The target is an AsnC/Lrp transcription regulator ligand binding domain-containing protein from unclassified Acidobacteriota.

Target sequence, possibly a single domain: MVEAYIFVHIRPGWAKKIVRELAELEEVATVHGCWGRPDIIAFVKVADMKKLRELVLQRFHRVEGIESTDTHIVVEL

Starting nanobody, numbered sequentially like the target: QVQLVESGGGLVQAGGSLRLSCAASGFTVSERNMYWYRQAPGKEREWVAAIYSDGDSTEYADSVKGRFTISRDNAKNTVYLQMNSLKPEDTAVYYCYVYVIEKYWGQGTQVTVSA

Computed backbone of the complex, before any changes:
């Protein structure tokens, strides 16, 4: 199990639509719009690093209005 | 009330094919993005394929690309997963999944691929 926070930067005015679309993804445990930077933060759970890459590159970036993402993989300290 | 019922699983030798069906009720499949997931013994559930409501575009996990095809029949309100060139590592319970107001799963159908 790999957990990550994905910081999402979006086209202005698209936050509600994007949050709804990301919320429907099974791998997304929580997703919220934010005041400030980033515009949206999603917490995701995937089986492994290959699946994390698939989620970000194939499924997040397919969502219209997403301009960029930054992935922060959870580490156990 | 949203319901998803998978069928078509079974035992098949490597190199073989199976077609899974997901009969849906409580919503119209053409109006929603529809997904297949699978869970192998002792592993986490993983995404396999998607078919989108925006004109039936499709996407696939890298591990199944070129071998699996997702489709739907809107008249039957049913989604399919055609699985070709099956490998032992495709052995899993296969689930269809949809988000309407919340996340909904079917009961799953077992696929077993023998060497």
């Amino acid at each position: 199990m790999v957990e990550a926070y994905i910081f999402v930067h979006i086209r202005p005015g698209w936050a509600k639509k994007i949050v709804r679309e990301l919320a429907e993804l099974e791998e997304v445990a929580t997703v919220h719009g934010c005041w400030g930077r980033p515009d949206i933060i999603a917490f995701v759970k995937v089986a492994d690093m290959k699946k994390l890459r698939e989620l970000v590159l194939q499924r997040f970036h397919r969502v219209e209005g997403i301009e960029s993402t930054d992935t922060h993989i959870v580490v156990e300290l | 009330q949203v319901q998803l019922v998978e069928s078509g699983g079974g035992l098949v030798q490597a190199g073989g094919s199976l077609r899974l069906s997901c009969a849906a009720s409580g919503f119209t499949v053409s109006e929603r993005n529809m997904y297949w997931y699978r869970q192998a013994p002792g592993k986490e559930r993983e995404w396999v394929a998607a078919i989108y409501s925006d004109g039936d575009s499709t996407e696939y996990a890298d591990s199944v690309k070129g071998r699996f095809t997702i489709s739907r029949d809107n008249a039957k309100n049913t989604v399919y997963l055609q699985m070709n060139s099956l490998k032992p590592e495709d052995t899993a319970v296969y689930y269809c999944y949809v988000y309407v107001i919340e996340k909904y799963w079917g009961q799953g159908t077992q696929v077993t691929v023998s060497a």

All structures and binding outcomes described here are computed predictions, not measurements.

## Design 1: E102R

The mutation E102R, in the binder's CDR3, leaves the modelled interaction about as strong as that of the starting design. Neither glutamate nor arginine keeps up a contact with the target, which probably explains why a full reversal of charge matters so little. The starting sequence remains the working design.

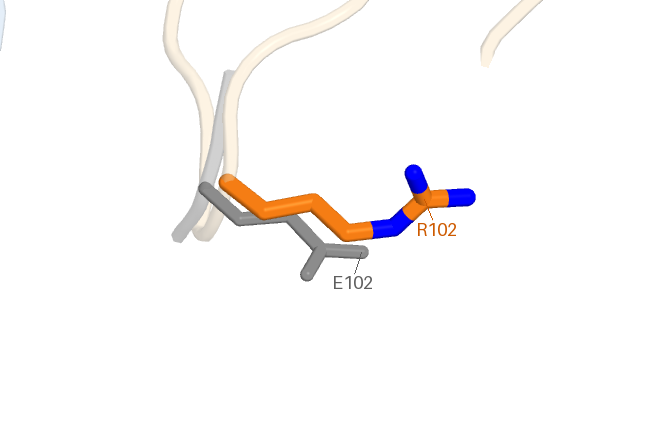
Close-up of E102R, with the old side chain in gray and the new one in orange; target residues, blue in the close-ups, are too distant to appear here. The close-ups each come from a single predicted structure, whose polar contacts are dashed; the discussion ignores those that don't recur across predictions.

## Design 2: E59W

With E59W in CDR2, the design underperforms in silico. The original glutamate rests against Q58 on a target helix, whereas the tryptophan variant cannot be placed on the target with confidence. Its large, rigid ring system may be hard to accommodate beside that helix. The binder keeps E59.

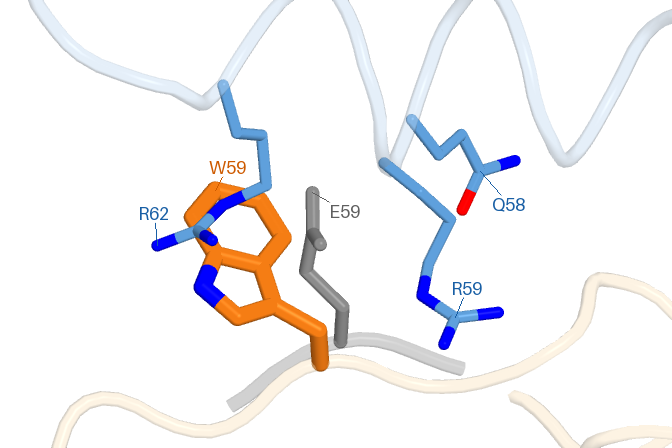
Close-up of E59W with target residues Q58, R59 and R62.

## Design 3: I101D

I101D, in CDR3, makes the modelled interaction stronger. The contacts do not explain the gain, since neither isoleucine nor aspartate touches the target consistently. Exchanging a hydrophobic side chain for a small, charged one could affect the shape of the loop, but this is conjecture. I101D joins the working design.

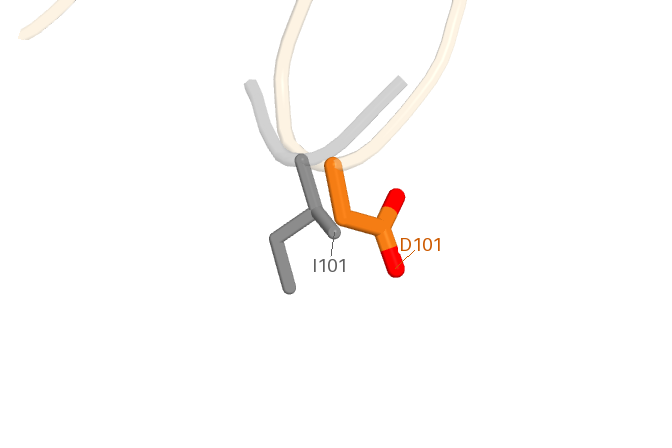
Close-up of I101D, with no target residue near enough to be drawn.

## Design 4: Y97R

The CDR3 mutation Y97R underperforms the working design by a wide margin in silico. The binder's Y97 donates a hydrogen bond to the backbone of target E24 and lies against target E26. With arginine, no reliable binding arrangement emerges. A positive charge might seem suited to these acidic neighbours, but the site appears to depend on a flat ring that holds a hydroxyl in a fixed position. Y97 stays.

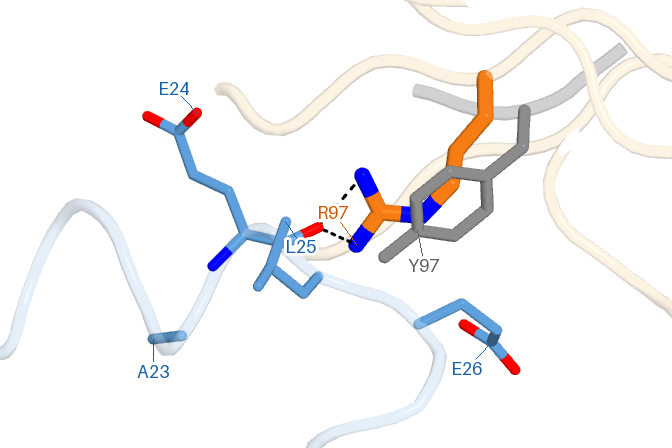
Close-up of Y97R with target residues A23, E24, L25 and E26.

## Design 5: Y35V

When CDR1 receives Y35V, the modelled interaction becomes much weaker. The tyrosine sits against target L25, a hydrophobic residue flanked by glutamates, and the valine variant has no dependable position on the target. Valine is also hydrophobic, but it is short and branches close to the backbone, so it probably cannot cover the leucine as a ring does. The mutation is discarded.

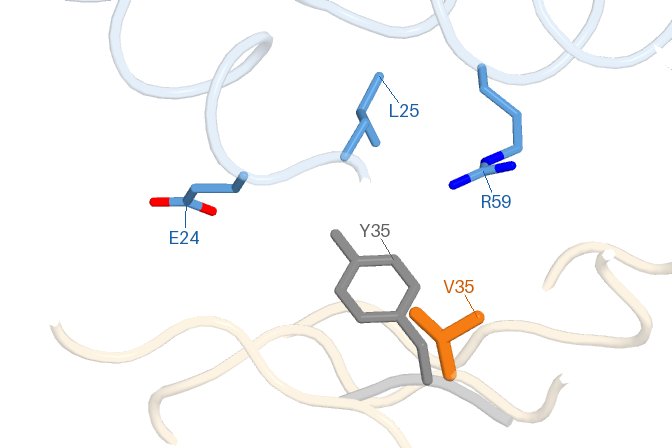
Close-up of Y35V with target residues E24, L25 and R59.

## Design 6: E102Q

E102Q performs on a par with the working design in silico. Glutamine preserves the size of glutamate while removing its charge, and it likewise forms no lasting contact with the target. Negative, positive and neutral side chains have now given similar results at binder position 102, suggesting that its charge is unimportant. E102 is retained.

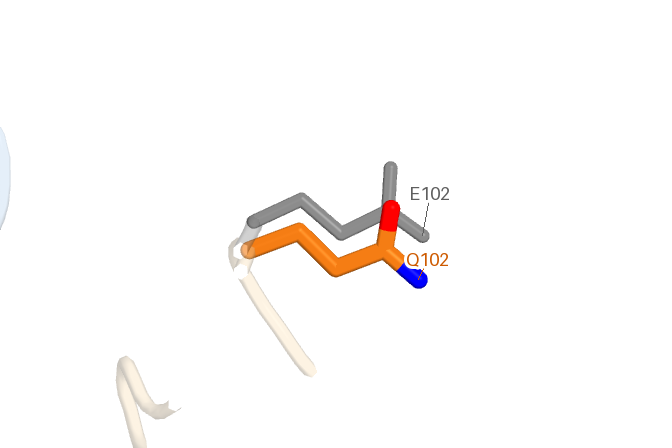
Close-up of E102Q, with no target residue within drawing range.

## Design 7: E59H

The modelled interaction weakens with E59H. In the current working design, which carries I101D, the binder's E59 forms a salt bridge with target R62. Histidine lies against the same arginine and hydrogen-bonds to it, but a mostly neutral ring cannot supply the charge attraction of a carboxylate. That exchange may account for the loss, and the working design is unchanged.

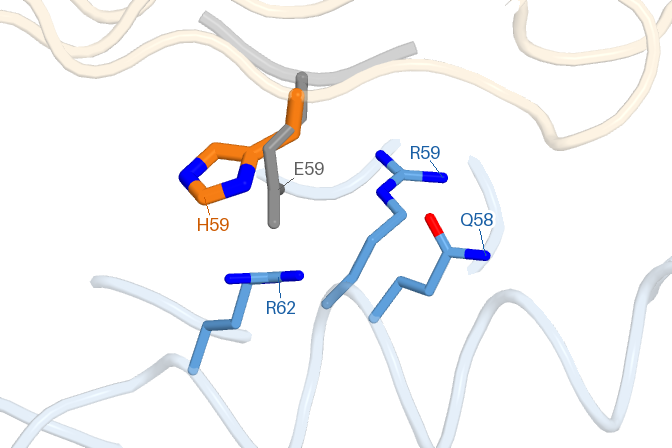
Close-up of E59H beside Q58, R59 and R62 of the target.

## Design 8: K103W

Introducing K103W into CDR3 causes the design to underperform severely in silico. The lysine hydrogen-bonds to the backbone of target E26 and V28, where a loop offers carbonyl oxygens to its charged amino group. The tryptophan variant yields no trustworthy complex. A bulky, uncharged ring is presumably a poor substitute for a slender side chain whose tip can donate hydrogen bonds in several directions. K103 is kept.

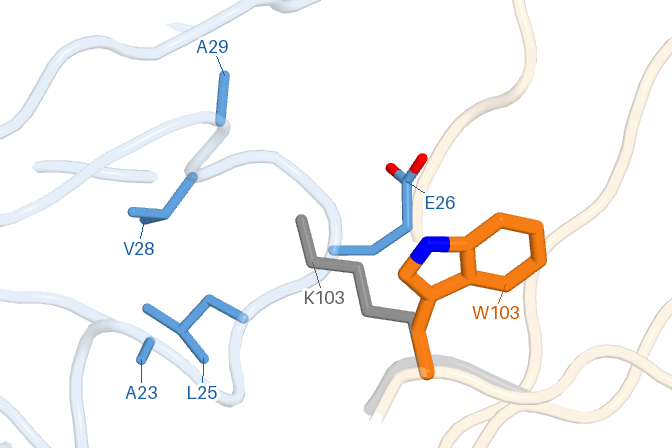
Close-up of K103W, with the variant laid onto the earlier design's pose, showing target residues A23, L25, E26, V28 and A29.

## Design 9: Y99K

Y99K, also in CDR3, gives a weaker modelled interaction. Like the tyrosine, the lysine leans against the target's helical residues A23 and E24, and it forms no salt bridge with the glutamate. Nearby contacts shift: binder Y35 gains a hydrogen bond to target E24, while binder K103 trades its backbone bond to target E26 for one to target L25.

The broad ring may cover this surface better, or it may help keep K103 in register with the target loop. The working design retains Y99.

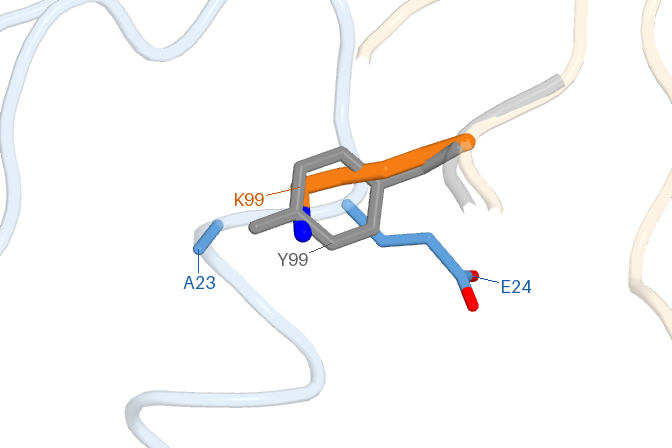
Close-up of Y99K with target residues A23 and E24.

## Design 10: Y35F

With Y35F, the design outperforms the working design in silico. Phenylalanine lies against target L25 just as tyrosine does, and differs only in lacking the hydroxyl. That group has no hydrogen-bond partner on the target in the working design, so removing it may spare the cost of burying a polar atom. Taken with Y35V, the result suggests that the ring is the useful part of this residue. Y35F is carried forward alongside I101D.

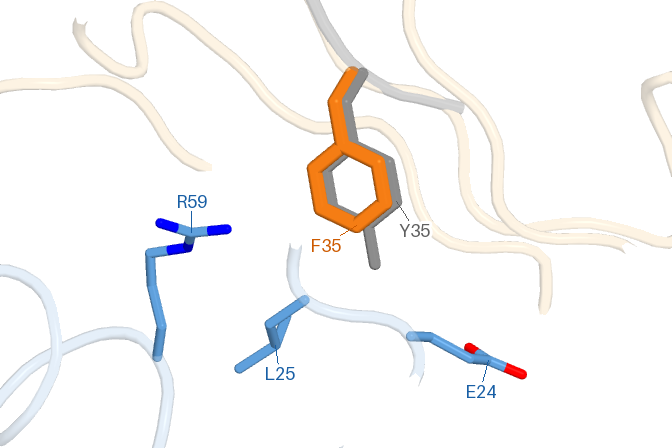
Close-up of Y35F near E24, L25 and R59 of the target.

## Design 11: K103N

K103N weakens the modelled interaction sharply. The lysine's hydrogen bonds to the backbone of target E26 and V28 give way to a complex too uncertain to interpret. Asparagine can donate hydrogen bonds, but it is shorter and neutral, so polarity alone seems insufficient here. Lysine remains in place.

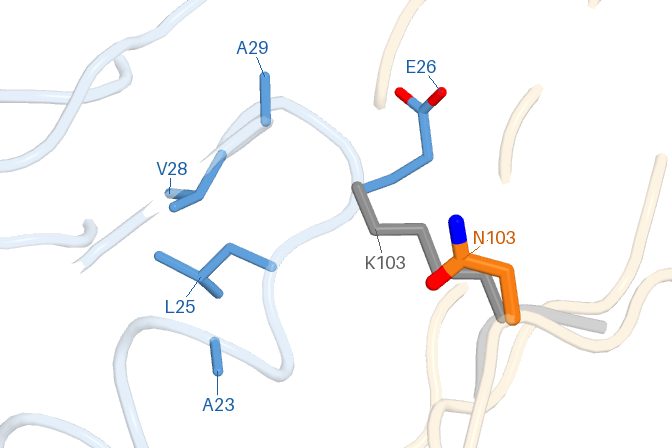
Close-up of K103N with target residues A23, L25, E26, V28 and A29.

## Design 12: K103Y

The K103Y design falls far behind the working design, underperforming heavily in silico. Tyrosine has more reach than asparagine and carries a hydrogen-bond donor, yet again no credible arrangement replaces the one in which lysine engages the backbone of target E26 and V28. All three replacements remove both the positive charge and the flexible chain, so either or both may be what matters. K103 is preserved.

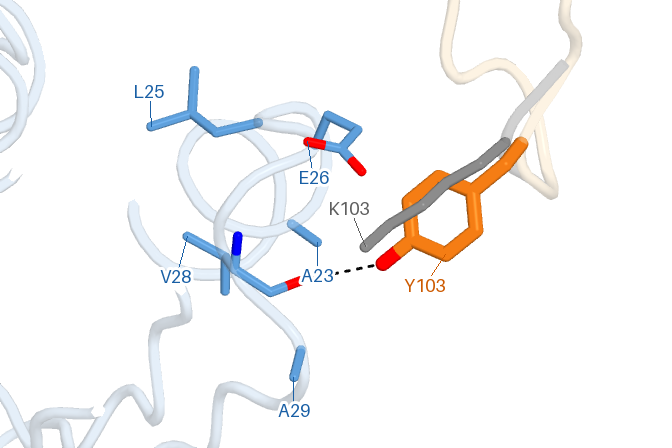
Close-up of K103Y beside A23, L25, E26, V28 and A29 of the target.

## Design 13: E59L

The modelled interaction grows stronger with E59L. In the working design, now carrying Y35F, the binder's E59 only grazes target Q58, R59 and R62, so there is no longer a salt bridge to give up. Leucine settles against target Q58 and R59.

Although glutamine and arginine have polar ends, their hydrocarbon stems can support a nonpolar neighbour. A medium-sized aliphatic side chain may fit them better than the rings of tryptophan or histidine, though those were tried in earlier backgrounds. E59L enters the working design.

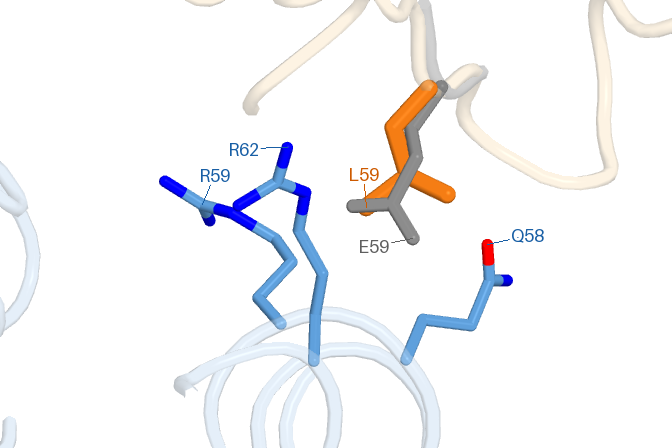
Close-up of E59L with target residues Q58, R59 and R62.

## Design 14: D54E

D54E, in CDR2, makes no appreciable difference to the modelled interaction. The binder's aspartate forms a salt bridge with target R62, whereas the longer glutamate holds no persistent contact with the target. Losing the bridge at so little cost suggests that it contributes modestly, as is common for ion pairs exposed to water. The binder keeps D54.

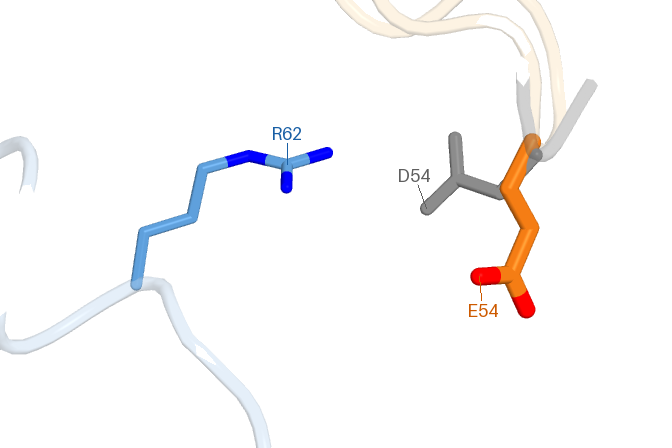
Close-up of D54E with target residue R62.

## Design 15: Y52D

After the CDR2 mutation Y52D, the modelled interaction is far weaker. The tyrosine ring lies against target R62, a pairing that can combine close packing with attraction between a cation and an aromatic face. Aspartate has the complementary charge but fails to engage the target, and the new contact that binder L59 makes with R62 does not compensate. The ring's reach and surface appear more valuable here than a negative charge. Y52 is retained.

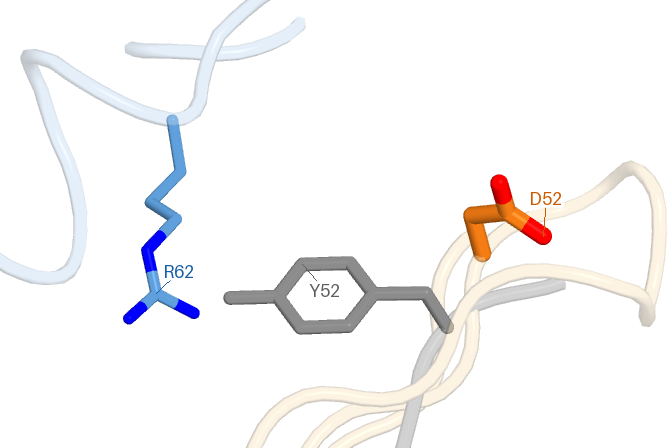
Close-up of Y52D beside R62 of the target.

## Design 16: Y97K

Y97K underperforms markedly in silico. The tyrosine's hydrogen bond to the backbone of target E24 and its contact with target E26 have no identifiable replacement, because the variant's placement is uncertain. Lysine and arginine thus fare alike at this position, supporting the inference that a flexible cation cannot stand in for the ring and hydroxyl. The mutation is dropped.

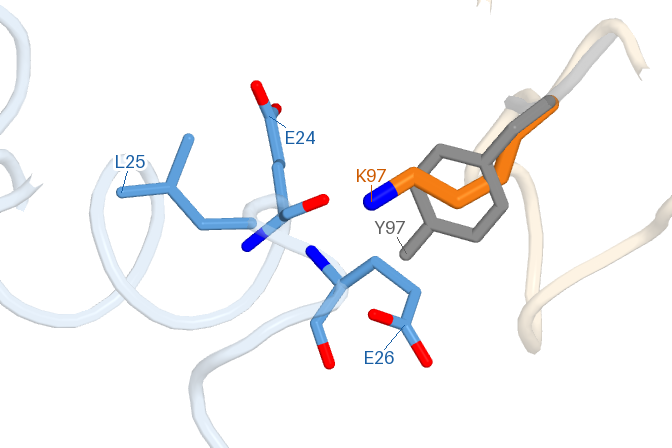
Close-up of Y97K, with the variant laid onto the earlier design's pose, showing target residues E24, L25 and E26.

## Design 17: S57E

With S57E in CDR2, the strength of the modelled interaction is essentially unchanged. The serine's hydrogen bond to target R62 becomes a salt bridge to the same residue. The added attraction may be offset by the cost of desolvating and ordering a longer, charged side chain, particularly as binder D54 already pairs with this arginine. S57 stays.

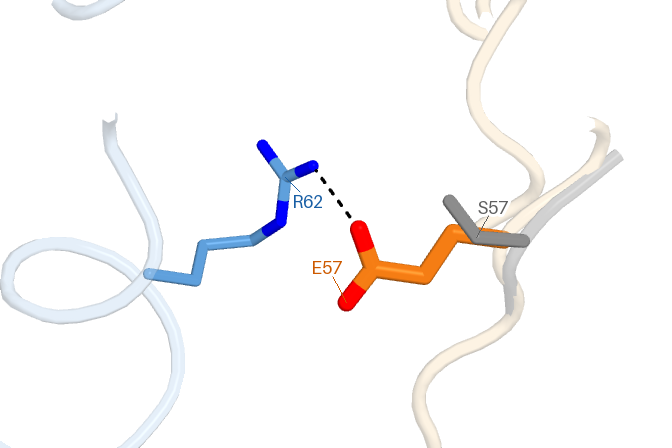
Close-up of S57E with target residue R62.

## Design 18: S57R

S57R underperforms the working design in silico. In place of the serine's hydrogen bond, it puts a positive charge close to target R62. Binder L59 also leaves target Q58 and R59 for R62, while binder Y37 gains a hydrogen bond to the backbone of target E26. Since serine and glutamate are both tolerated, charge repulsion and the disturbed leucine contacts are plausible causes of the decline. The mutation is not adopted.

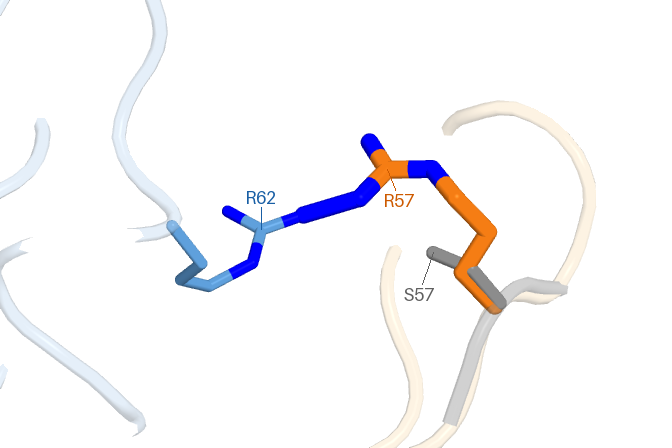
Close-up of S57R beside R62 of the target.

## The final design

The best design overall is Y35F+E59L+I101D, reached in design 13. It outperforms the starting nanobody by a large margin in silico, although its predicted interface is only moderately confident.

Final sequence: QVQLVESGGGLVQAGGSLRLSCAASGFTVSERNMFWYRQAPGKEREWVAAIYSDGDSTLYADSVKGRFTISRDNAKNTVYLQMNSLKPEDTAVYYCYVYVDEKYWGQGTQVTVSA

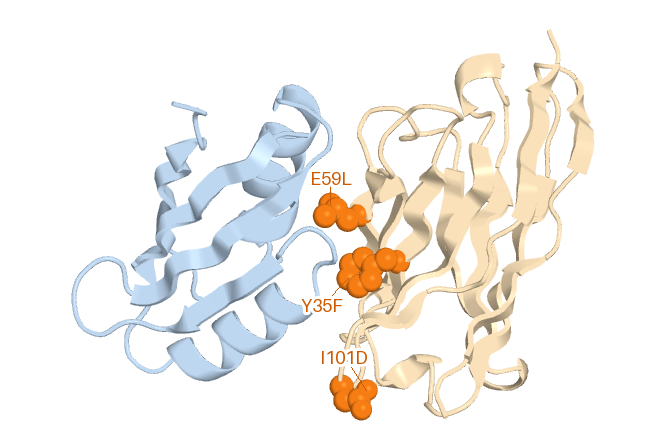
The whole final complex, with the target in pale blue, the binder in pale orange and the side chains that differ from the start as orange spheres.

## What the target wants from a binder

Along the target stretch from A23 to V28, the predictions favor aromatic surfaces and precise hydrogen bonds to the backbone. The binder's Y97 and K103 supply those bonds, and every replacement tried for either greatly weakens the modelled interaction. Phenylalanine is preferred at binder position 35, against target L25, and tyrosine at 99, against target A23 and E24. Shortening position 35 to valine is strongly disfavored, and the target's glutamates do not make it profitable to replace the rings at 97 or 99 with positive charges.

On the target helix bearing Q58, R59 and R62, the predictions favor tyrosine at binder position 52 and leucine at 59. Serine or glutamate serves at binder position 57, and either acidic residue at 54. The substitutions to avoid are aspartate at 52, arginine at 57, and tryptophan or histidine at 59. Away from direct contact, aspartate is favored over isoleucine at binder position 101 for reasons that remain unclear, while 102 accepts any of the charges tried.

The binder's N33 and framework residues Y37, E44, E46, W47, D62 and W105 also touch the target in the model, but their side-chain preferences are untested. Among the positions explored, the predictions favor well-fitted rings, nonpolar packing and a lysine that reaches the target backbone over added charge pairs.